The target is a YgiT-type zinc finger protein from Pseudomonas, or possibly one domain of it.

Its sequence is: MNCLICVGVAERIQCHGPWEERDCPECGRYRVSDELLLTLMDQGQIFDVIKTRNWLESQRKEGVTPSIEVHEALLLL

The binder is a nanobody of 118 residues, which starts as: QVQLQESGGGLVQAGGSLRLSCAASGYTEGIYITGWYRQAPGKEREFVAAIFKNGRIKYADSVKGRFTISRDNAKNTVYLQMNSLKPEDTAVYYCAALDLGYYIKAYWGQGTQVTVSS

Backbone model:
Amino acid sequence: MNCLICVGVAERIQCHGPWEERDCPECGRYRVSDELLLTLMDQGQIFDVIKTRNWLESQRKEGVTPSIEVHEALLLL
Amino acid sequence: QVQLQESGGGLVQAGGSLRLSCAASGYTEGIYITGWYRQAPGKEREFVAAIFKNGRIKYADSVKGRFTISRDNAKNTVYLQMNSLKPEDTAVYYCAALDLGYYIKAYWGQGTQVTVSS
């Protein structure tokens, strides 16, 4: 399964909530909300890899899997 | 590549029903979301309904209870059953799919006109 951010090989984490979850060797473990995925479909946008990795790292201090929501997404123009 | 073909649009009286179909072809194994959007003249395109690969379904509030999305995996086809149609449902309806295979990529159909007369 591919990482949704960098397209490298990642582990898909089975989940029951309104998100997709991956554990990527390069980007770490993260969630992407269903609302963000729908937005990406609507707008045809993709993640900025470096900015998104930096944001994910900033969110990891509490041991909680960071979830990327629509207003937090760092996308290529 | 994925190609999407809509069908089932048309003219219908208020209170009536239509069923839209979206047939997908090409390399469809990476499709994670298939959904419907609509755009009325002079308005922004808006979300209508989506079905996820794991079977999760989402509707816009304006269509809940009236529209039903479903999927036939053997035919690679997603349906939108539209019941209790109102004039405000008049729009061009677009099928869209989000592929999460090698790249995140959205595919769109050409659209089908739905016109609900009062």

The site on the target includes a helical stretch from Asp34 to Asp42, strand residues such as Asn2, Val7 and Glu20, and loop residues such as Leu4 and Ile46. Both chains are numbered sequentially, without an antibody numbering scheme. Every structure and binding outcome described here is computed, and none is measured. Each mutant is made from the working design, the best one so far, and compared with it.

## Ile at 52

Would you expect phenylalanine 52 to isoleucine to loosen the binder's hold on the target? Yes, it is predicted to loosen. In CDR2, Phe52 lies against the target's Asp34 and Leu38, while isoleucine reaches only Asp34. The broad ring probably covers the helix in a way the shorter, branched side chain cannot.

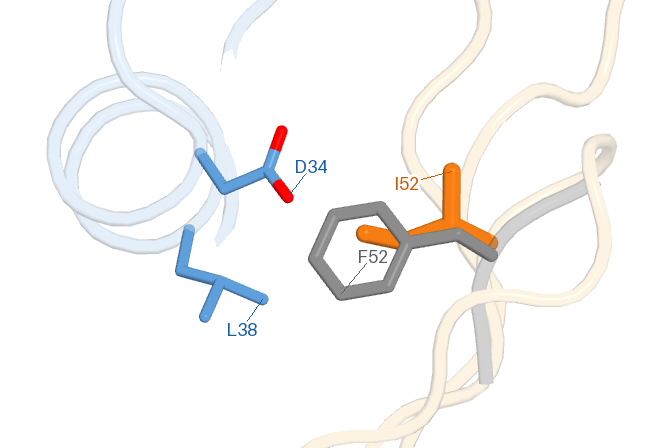
Phenylalanine 52 to isoleucine beside target Asp34 and Leu38, with the old side chain gray, the new one orange and target residues blue. The close-ups each come from a single predicted structure, whose polar contacts are dashed; the text counts only contacts that most of the models share.

## Trp at 32, His at 103

What is your best estimate of how tyrosine 32 to tryptophan, with tyrosine 103 to histidine, affects binding? It preserves it, by this prediction. In CDR1, tryptophan keeps the tyrosine's hydrogen bond and packing with target Glu20, and trades target Leu37 for Met1 and Arg12. In CDR3, either residue at 103 only grazes target Val7. The working design stays as it is.

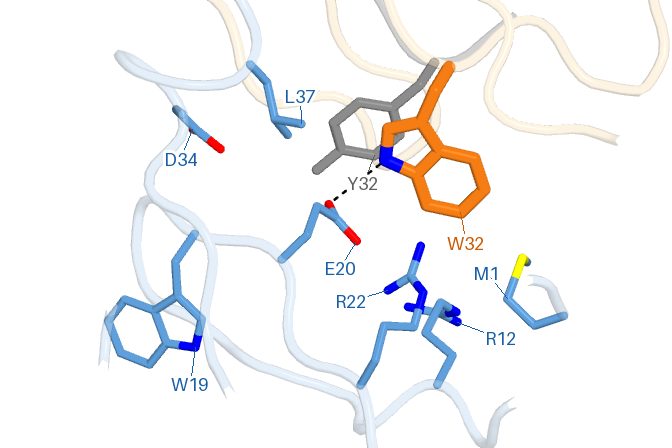
Tyrosine 32 to tryptophan among target Met1, Arg12, Glu20 and Leu37.

## Val at 32, Glu at 102

If we introduce tyrosine 32 to valine and tyrosine 102 to glutamate, should the binder improve? No, expect no meaningful change. Valine makes no lasting contact with the target, and binder Trp108 leaves target Asp42. Position 102 in CDR3 still just brushes target Asn2 and Val7. Tyr32's contacts appear dispensable, unless the second mutation masks their loss.

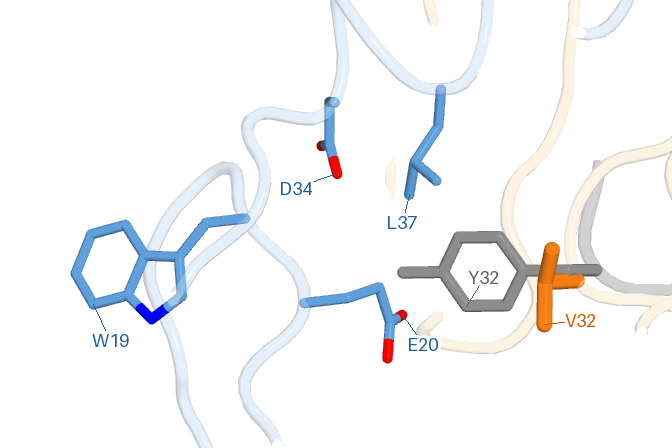
Tyrosine 32 to valine near target Glu20 and Leu37.

## Gly at 102, Ser at 106

True or false: the mutant with tyrosine 102 to glycine and alanine 106 to serine binds less tightly than the working design. False; it is predicted to bind more tightly. In CDR3, serine keeps alanine's packing on target Met41 and adds a hydrogen bond to that residue's backbone. Position 102 remains marginal, and binder Tyr32 loses target Leu37. The new bond is a plausible reason, although the two mutations cannot be separated here. Both enter the working design.

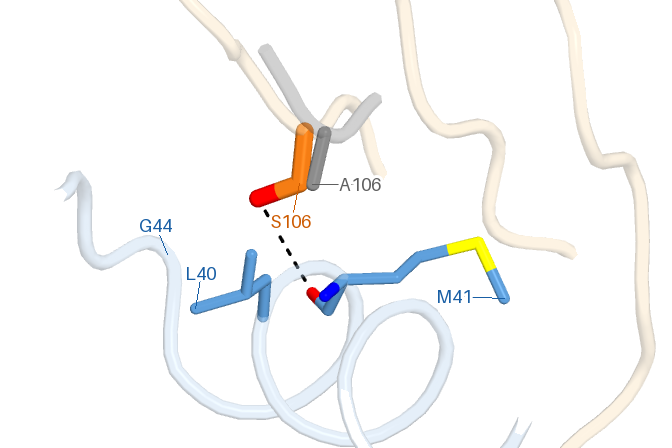
Alanine 106 to serine beside target Leu40, Met41 and Gly44.

## Gln at 101

Would you expect glycine 101 to glutamine to loosen the hold? No, the modelled hold is about the same. The backbone of Gly101 in CDR3 hydrogen-bonds to target Asn2, which glutamine hardly meets. Binder Ile104 gains packing on target Leu4, perhaps offsetting the loss. Glycine stays.

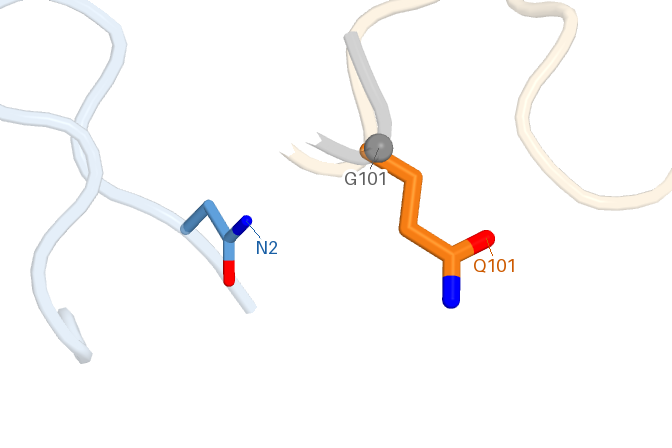
Glycine 101 to glutamine next to target Asn2.

## Ala at 33

Does isoleucine 33 to alanine strengthen, weaken or preserve binding? It weakens it, by the computed estimate. Ile33 in CDR1 rests on the target's Leu37, Leu38 and Met41, the hydrophobic face of the helix. Alanine only skims Met41, so its methyl group likely leaves that face poorly covered.

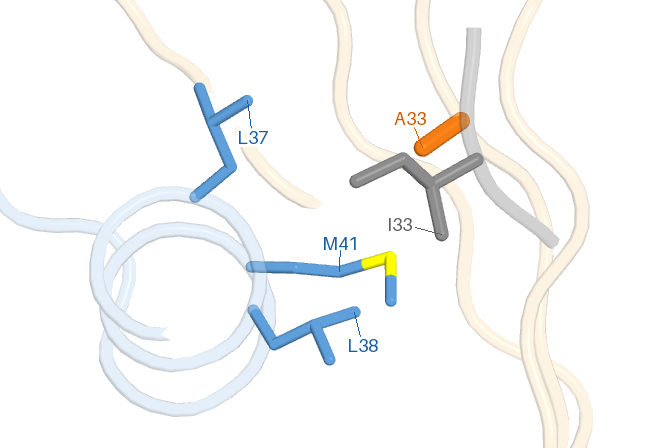
Isoleucine 33 to alanine against target Leu37, Leu38 and Met41.

## Lys at 32, Leu at 52

Should we expect tyrosine 32 to lysine, with phenylalanine 52 to leucine, to improve the binder? No, expect a decline. Lysine replaces the hydrogen bond to target Glu20 with a salt bridge. Leucine keeps target Asp34 but loses Leu38, as isoleucine does. That repeated loss makes position 52 the likelier cause, though this pair cannot prove it.

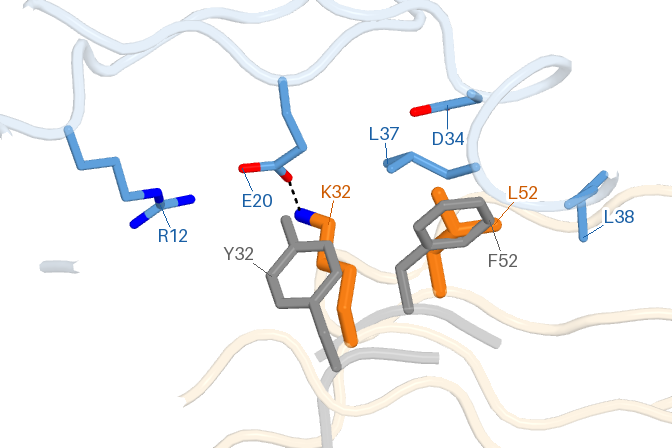
Tyrosine 32 to lysine and phenylalanine 52 to leucine, with target Glu20, Asp34 and Leu38.

## Val at 96

True or false: the alanine 96 to valine mutant binds less tightly than the working design. False; predicted binding is roughly equal. Both side chains, at the base of CDR3, pack on target Met41. Binder Tyr37 loses Met41 while binder Ile104 gains target Leu4. A little extra bulk seems to fit without helping, and alanine is kept.

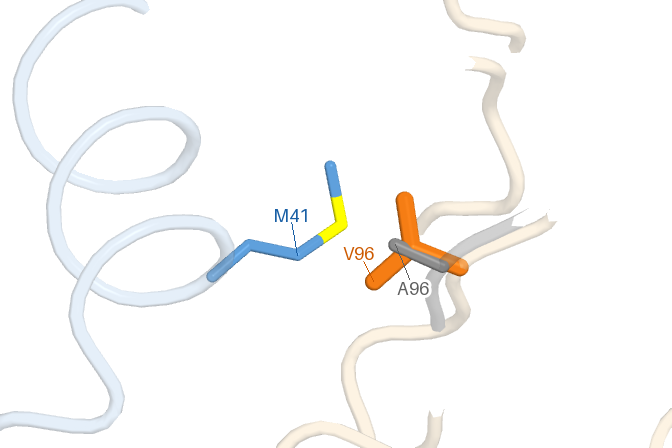
Alanine 96 to valine beside target Met41.

## Met at 97, Phe at 104

Would you expect alanine 97 to methionine and isoleucine 104 to phenylalanine to loosen the hold? Yes, the predicted hold is far looser. In CDR3, position 97 scarcely reaches target Met41 either way. Ile104 packs on the target's Phe47, whereas the new ring lies on target Leu4, Ile5, Val7 and Ile46. Meanwhile the binder's Ile33, Leu98 and Tyr103 lose target Leu38, Leu37 and Val7, respectively. The added bulk, at either position or both, may unseat the binder from the helix.

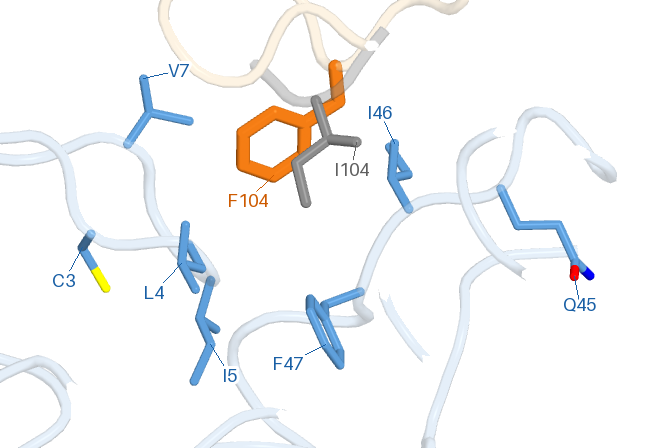
Isoleucine 104 to phenylalanine among target Leu4, Ile5, Val7, Ile46 and Phe47.

## Ile at 97

What is your estimate for alanine 97 to isoleucine: stronger, weaker or unchanged binding? Weaker, as modelled. Both residues are only in glancing contact with target Met41, so the contacts do not explain the result. A larger side chain may crowd the base of CDR3 within the binder itself.

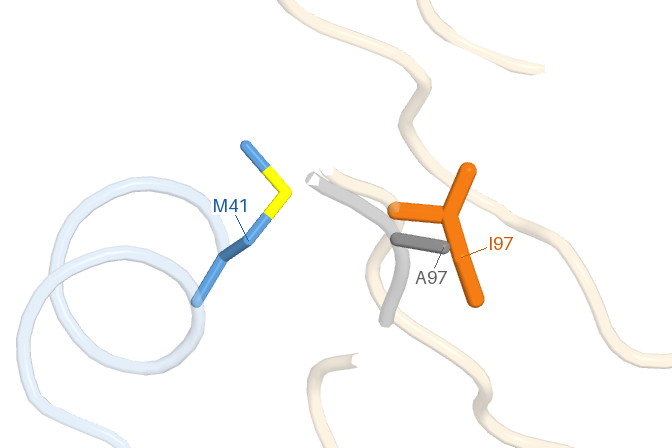
Alanine 97 to isoleucine near target Met41.

## Asn at 104

If we introduce isoleucine 104 to asparagine, should the binder improve? No, a decline is predicted. Packing on the target's Phe47 is lost, and asparagine merely brushes target Leu4, Ile5, Val7 and Ile46. Binder Tyr103 also leaves target Val7, although binder Arg56 gains a hydrogen bond to the backbone of target Trp19. A polar amide is probably a poor match for this greasy patch.

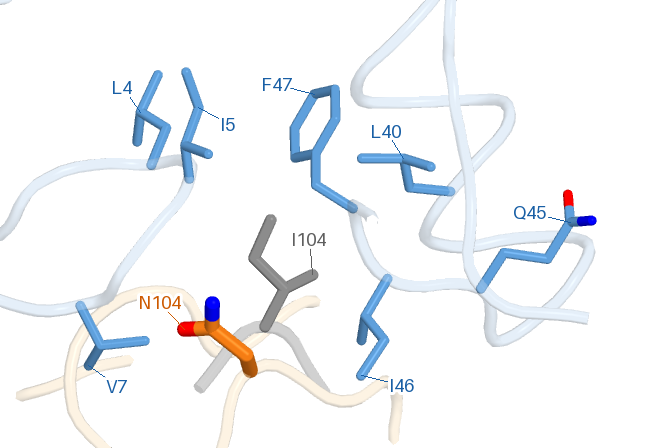
Isoleucine 104 to asparagine among target Leu4, Ile5, Val7, Ile46 and Phe47.

## Val at 97

True or false: the alanine 97 to valine mutant binds less tightly than the working design. True, according to the prediction. Valine is as marginal to target Met41 as alanine, but binder Gly101 loses its backbone hydrogen bond to target Asn2. Every larger residue tried at 97 comes with a decline, which suggests that CDR3 needs a small one here to keep its shape.

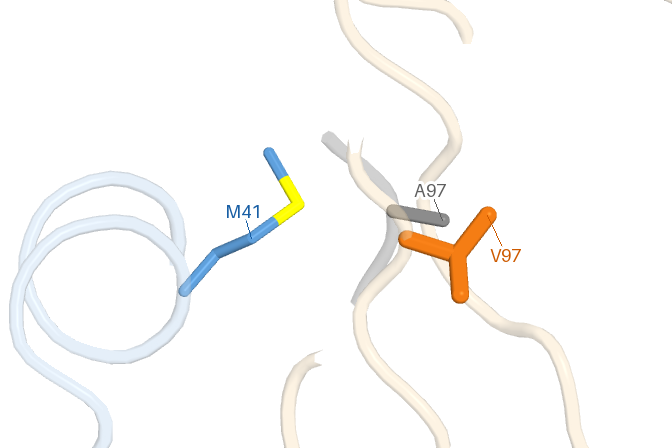
Alanine 97 to valine near target Met41.

## Met at 96

Would you expect alanine 96 to methionine to loosen the hold? Yes, it loosens in the model. Methionine keeps the packing on target Met41 and extends to Asp42, so no lost contact accounts for the decline. Since valine is tolerated, the space may accept a compact side chain but not a long one.

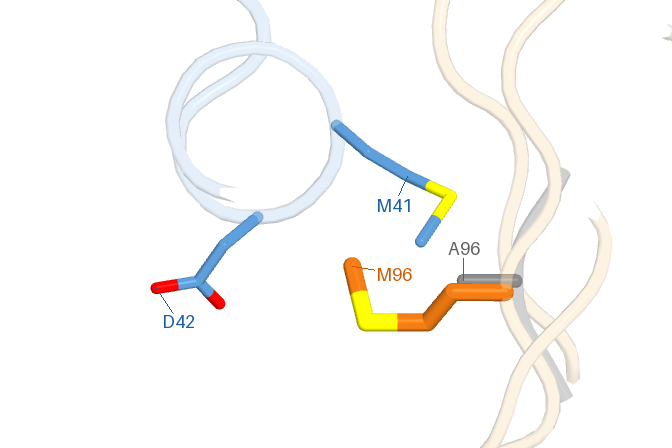
Alanine 96 to methionine beside target Met41 and Asp42.

## Thr at 102

Does glycine 102 to threonine strengthen, weaken or preserve binding? The prediction is that it weakens it. Both residues only graze target Asn2 and Val7. Binder Asn54 gains a hydrogen bond to target Glu20 and binder Ile104 gains target Ile46, while binder Tyr103 loses target Val7. These shifts give no clear explanation, though the loop may benefit from glycine's backbone freedom.

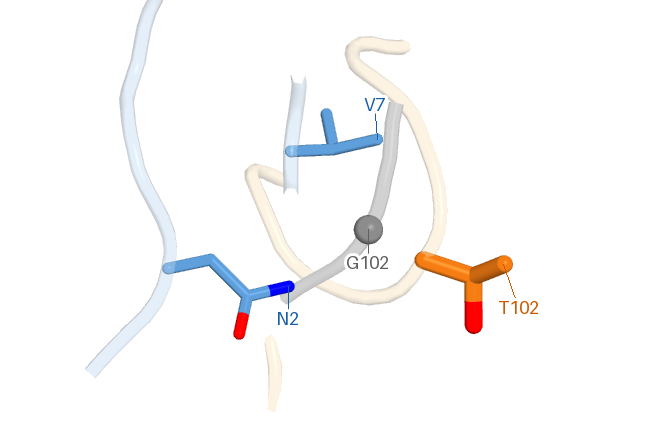
Glycine 102 to threonine near target Asn2 and Val7.

## Val at 100, Lys at 106

Should leucine 100 to valine, with serine 106 to lysine, improve the binder? No, expect a decline. In CDR3, position 100 exchanges packing on target Leu4 for a backbone hydrogen bond to target Arg22. Lysine keeps serine's contacts with target Met41, but the whole binder shifts. Its Tyr32 gains target Asp34 and Leu37 but loses the hydrogen bond to Glu20, and its Ala96 leaves Met41. Binder Arg45 loses its salt bridge to target Asp42, and binder Lys53 nears the like-charged target Arg12. Either mutation could drive the shift.

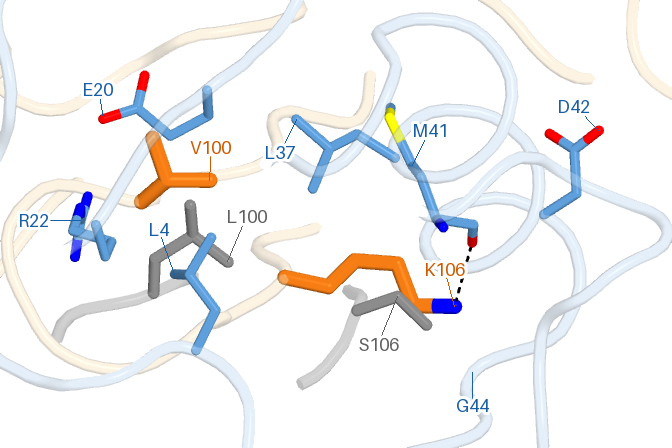
Serine 106 to lysine and leucine 100 to valine, with target Leu4, Arg22, Met41 and Asp42.

## Tyr at 58

True or false: the lysine 58 to tyrosine mutant binds less tightly than the working design. False; its computed binding is tighter. Lys58 in CDR2 forms a salt bridge with target Glu35 and packs on Leu38. Tyrosine instead packs on target Asp34 and hydrogen-bonds to it, while binder Ile104 gains target Leu4. A rigid ring with a hydroxyl may be worth more here than a salt bridge on a flexible chain. Tyr58 joins the working design.

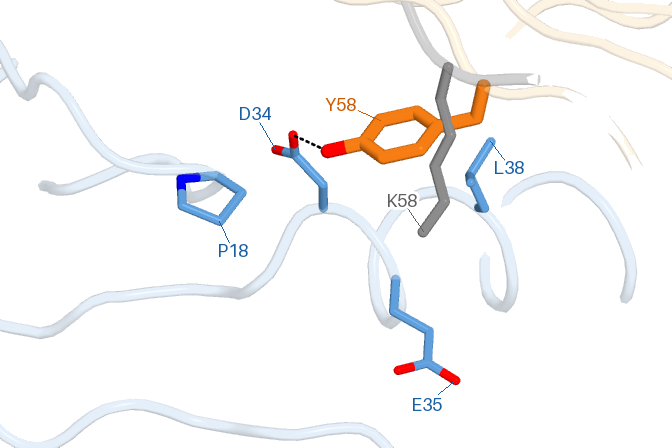
Lysine 58 to tyrosine beside target Asp34, Glu35 and Leu38.

## Gly at 106

Would you expect serine 106 to glycine to loosen the hold? Yes, a looser hold is predicted. Glycine gives up both the packing on target Met41 and the hydrogen bond to its backbone. Binder Ile104 picks up target Leu40, apparently too little to compensate. Serine's side chain seems useful here, though glycine may also make the strand floppier.

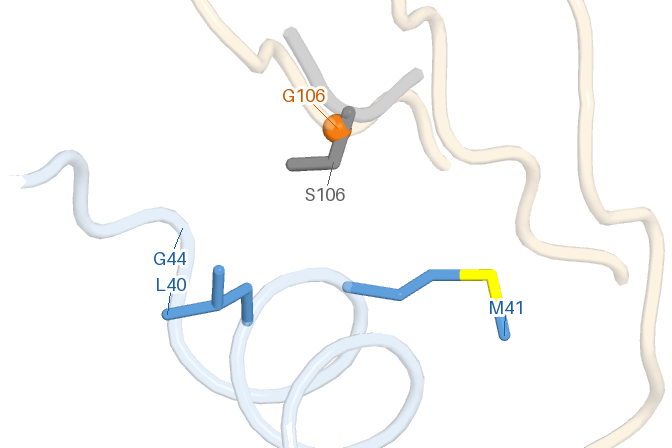
Serine 106 to glycine beside target Leu40, Met41 and Gly44.

## Gln at 100, Tyr at 106

What is your best estimate for leucine 100 to glutamine together with serine 106 to tyrosine? Binding is much weaker, by this prediction. Glutamine stays on target Leu4 and adds hydrogen bonds to Asn2 and Arg22. Tyrosine spreads over target Leu40, Met41, Gly44 and Gln45, moving the hydrogen bond from the backbone of Met41 to that of Gln45. Elsewhere, binder Ile33 loses target Leu38, and binder Arg56 loses target Gly17 and Pro18. The local gains may pry other parts of the interface apart, but neither mutation can be singled out.

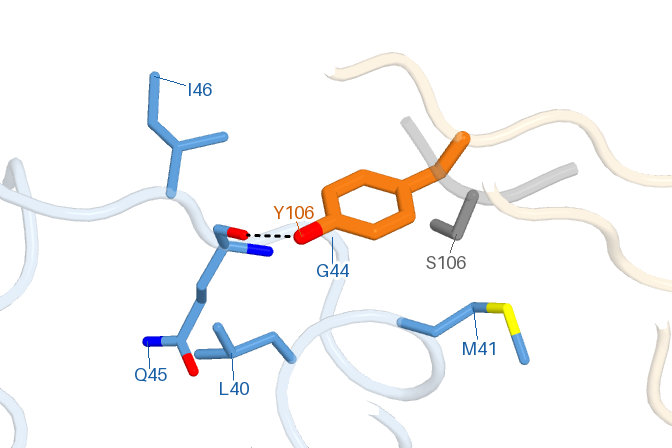
Serine 106 to tyrosine among target Leu40, Met41, Gly44 and Gln45.

## Ala at 99

If we introduce aspartate 99 to alanine, should the binder improve? Yes, improvement is expected. Neither residue at this CDR3 position holds a steady contact with the target, so the effect looks indirect. Binder Tyr32 moves from target Glu20 to Leu4, binder Asn54 hydrogen-bonds to Glu20, and binder Phe52 gains target Leu37. Binder Tyr37 loses its hydrogen bond to the backbone of target Leu38. Removing a negative charge may suit this acidic site or let the loop resettle. Ala99 enters the working design.

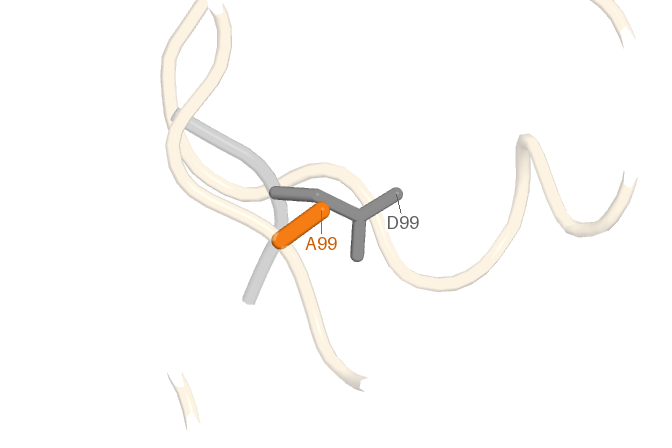
Aspartate 99 to alanine, with no target residue close enough to be drawn.

## What the predictions favor

The best design carries lysine 58 to tyrosine, aspartate 99 to alanine, tyrosine 102 to glycine and alanine 106 to serine. It is predicted to bind far better than the starting design, and its interface is modelled with confidence.

Its sequence is: QVQLQESGGGLVQAGGSLRLSCAASGYTEGIYITGWYRQAPGKEREFVAAIFKNGRIYYADSVKGRFTISRDNAKNTVYLQMNSLKPEDTAVYYCAALALGGYIKSYWGQGTQVTVSS

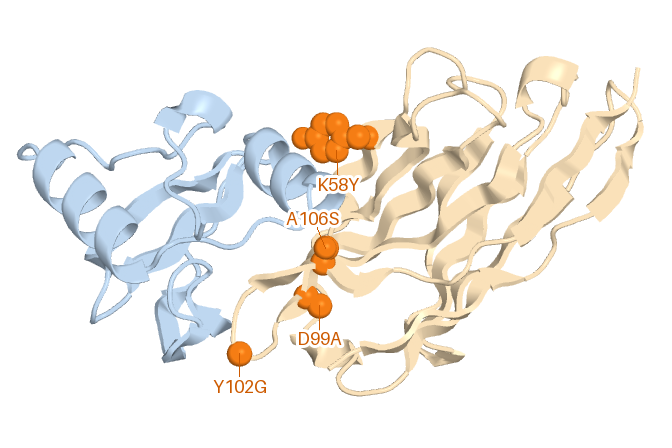
The final complex, with the target pale blue, the binder pale orange and the side chains that differ from the start as orange spheres.

The predictions favor hydrophobic cover for the target's Leu37, Leu38 and Met41, supplied by the binder's Ile33, Leu98 and an aromatic Phe52. Polar partners for the target's acidic residues surround that core: Tyr58 and Arg56 for Asp34, Asn54 and Arg56 for Glu20, and framework Arg45 for Asp42. Of these, only position 58 is tested directly.

In CDR3, they favor the aliphatic Leu100 and Ile104 against the target's patch around Leu4 and Val7. They also favor small residues: alanine or valine at 96, alanine at 97 and 99, glycine at 102, and serine at 106, which ends up packing on target Met41 without its earlier hydrogen bond. Binder positions 32 and 101 appear more forgiving.

They argue against trimming Ile33, swapping the ring at 52 for an aliphatic chain, making 104 polar, enlarging 97, and placing methionine at 96 or glycine at 106. Large residues at 104 and 106 also fare poorly, though only in paired mutations. New contacts are no guarantee of better predicted binding, especially when they come at the expense of the hold on the target's helix.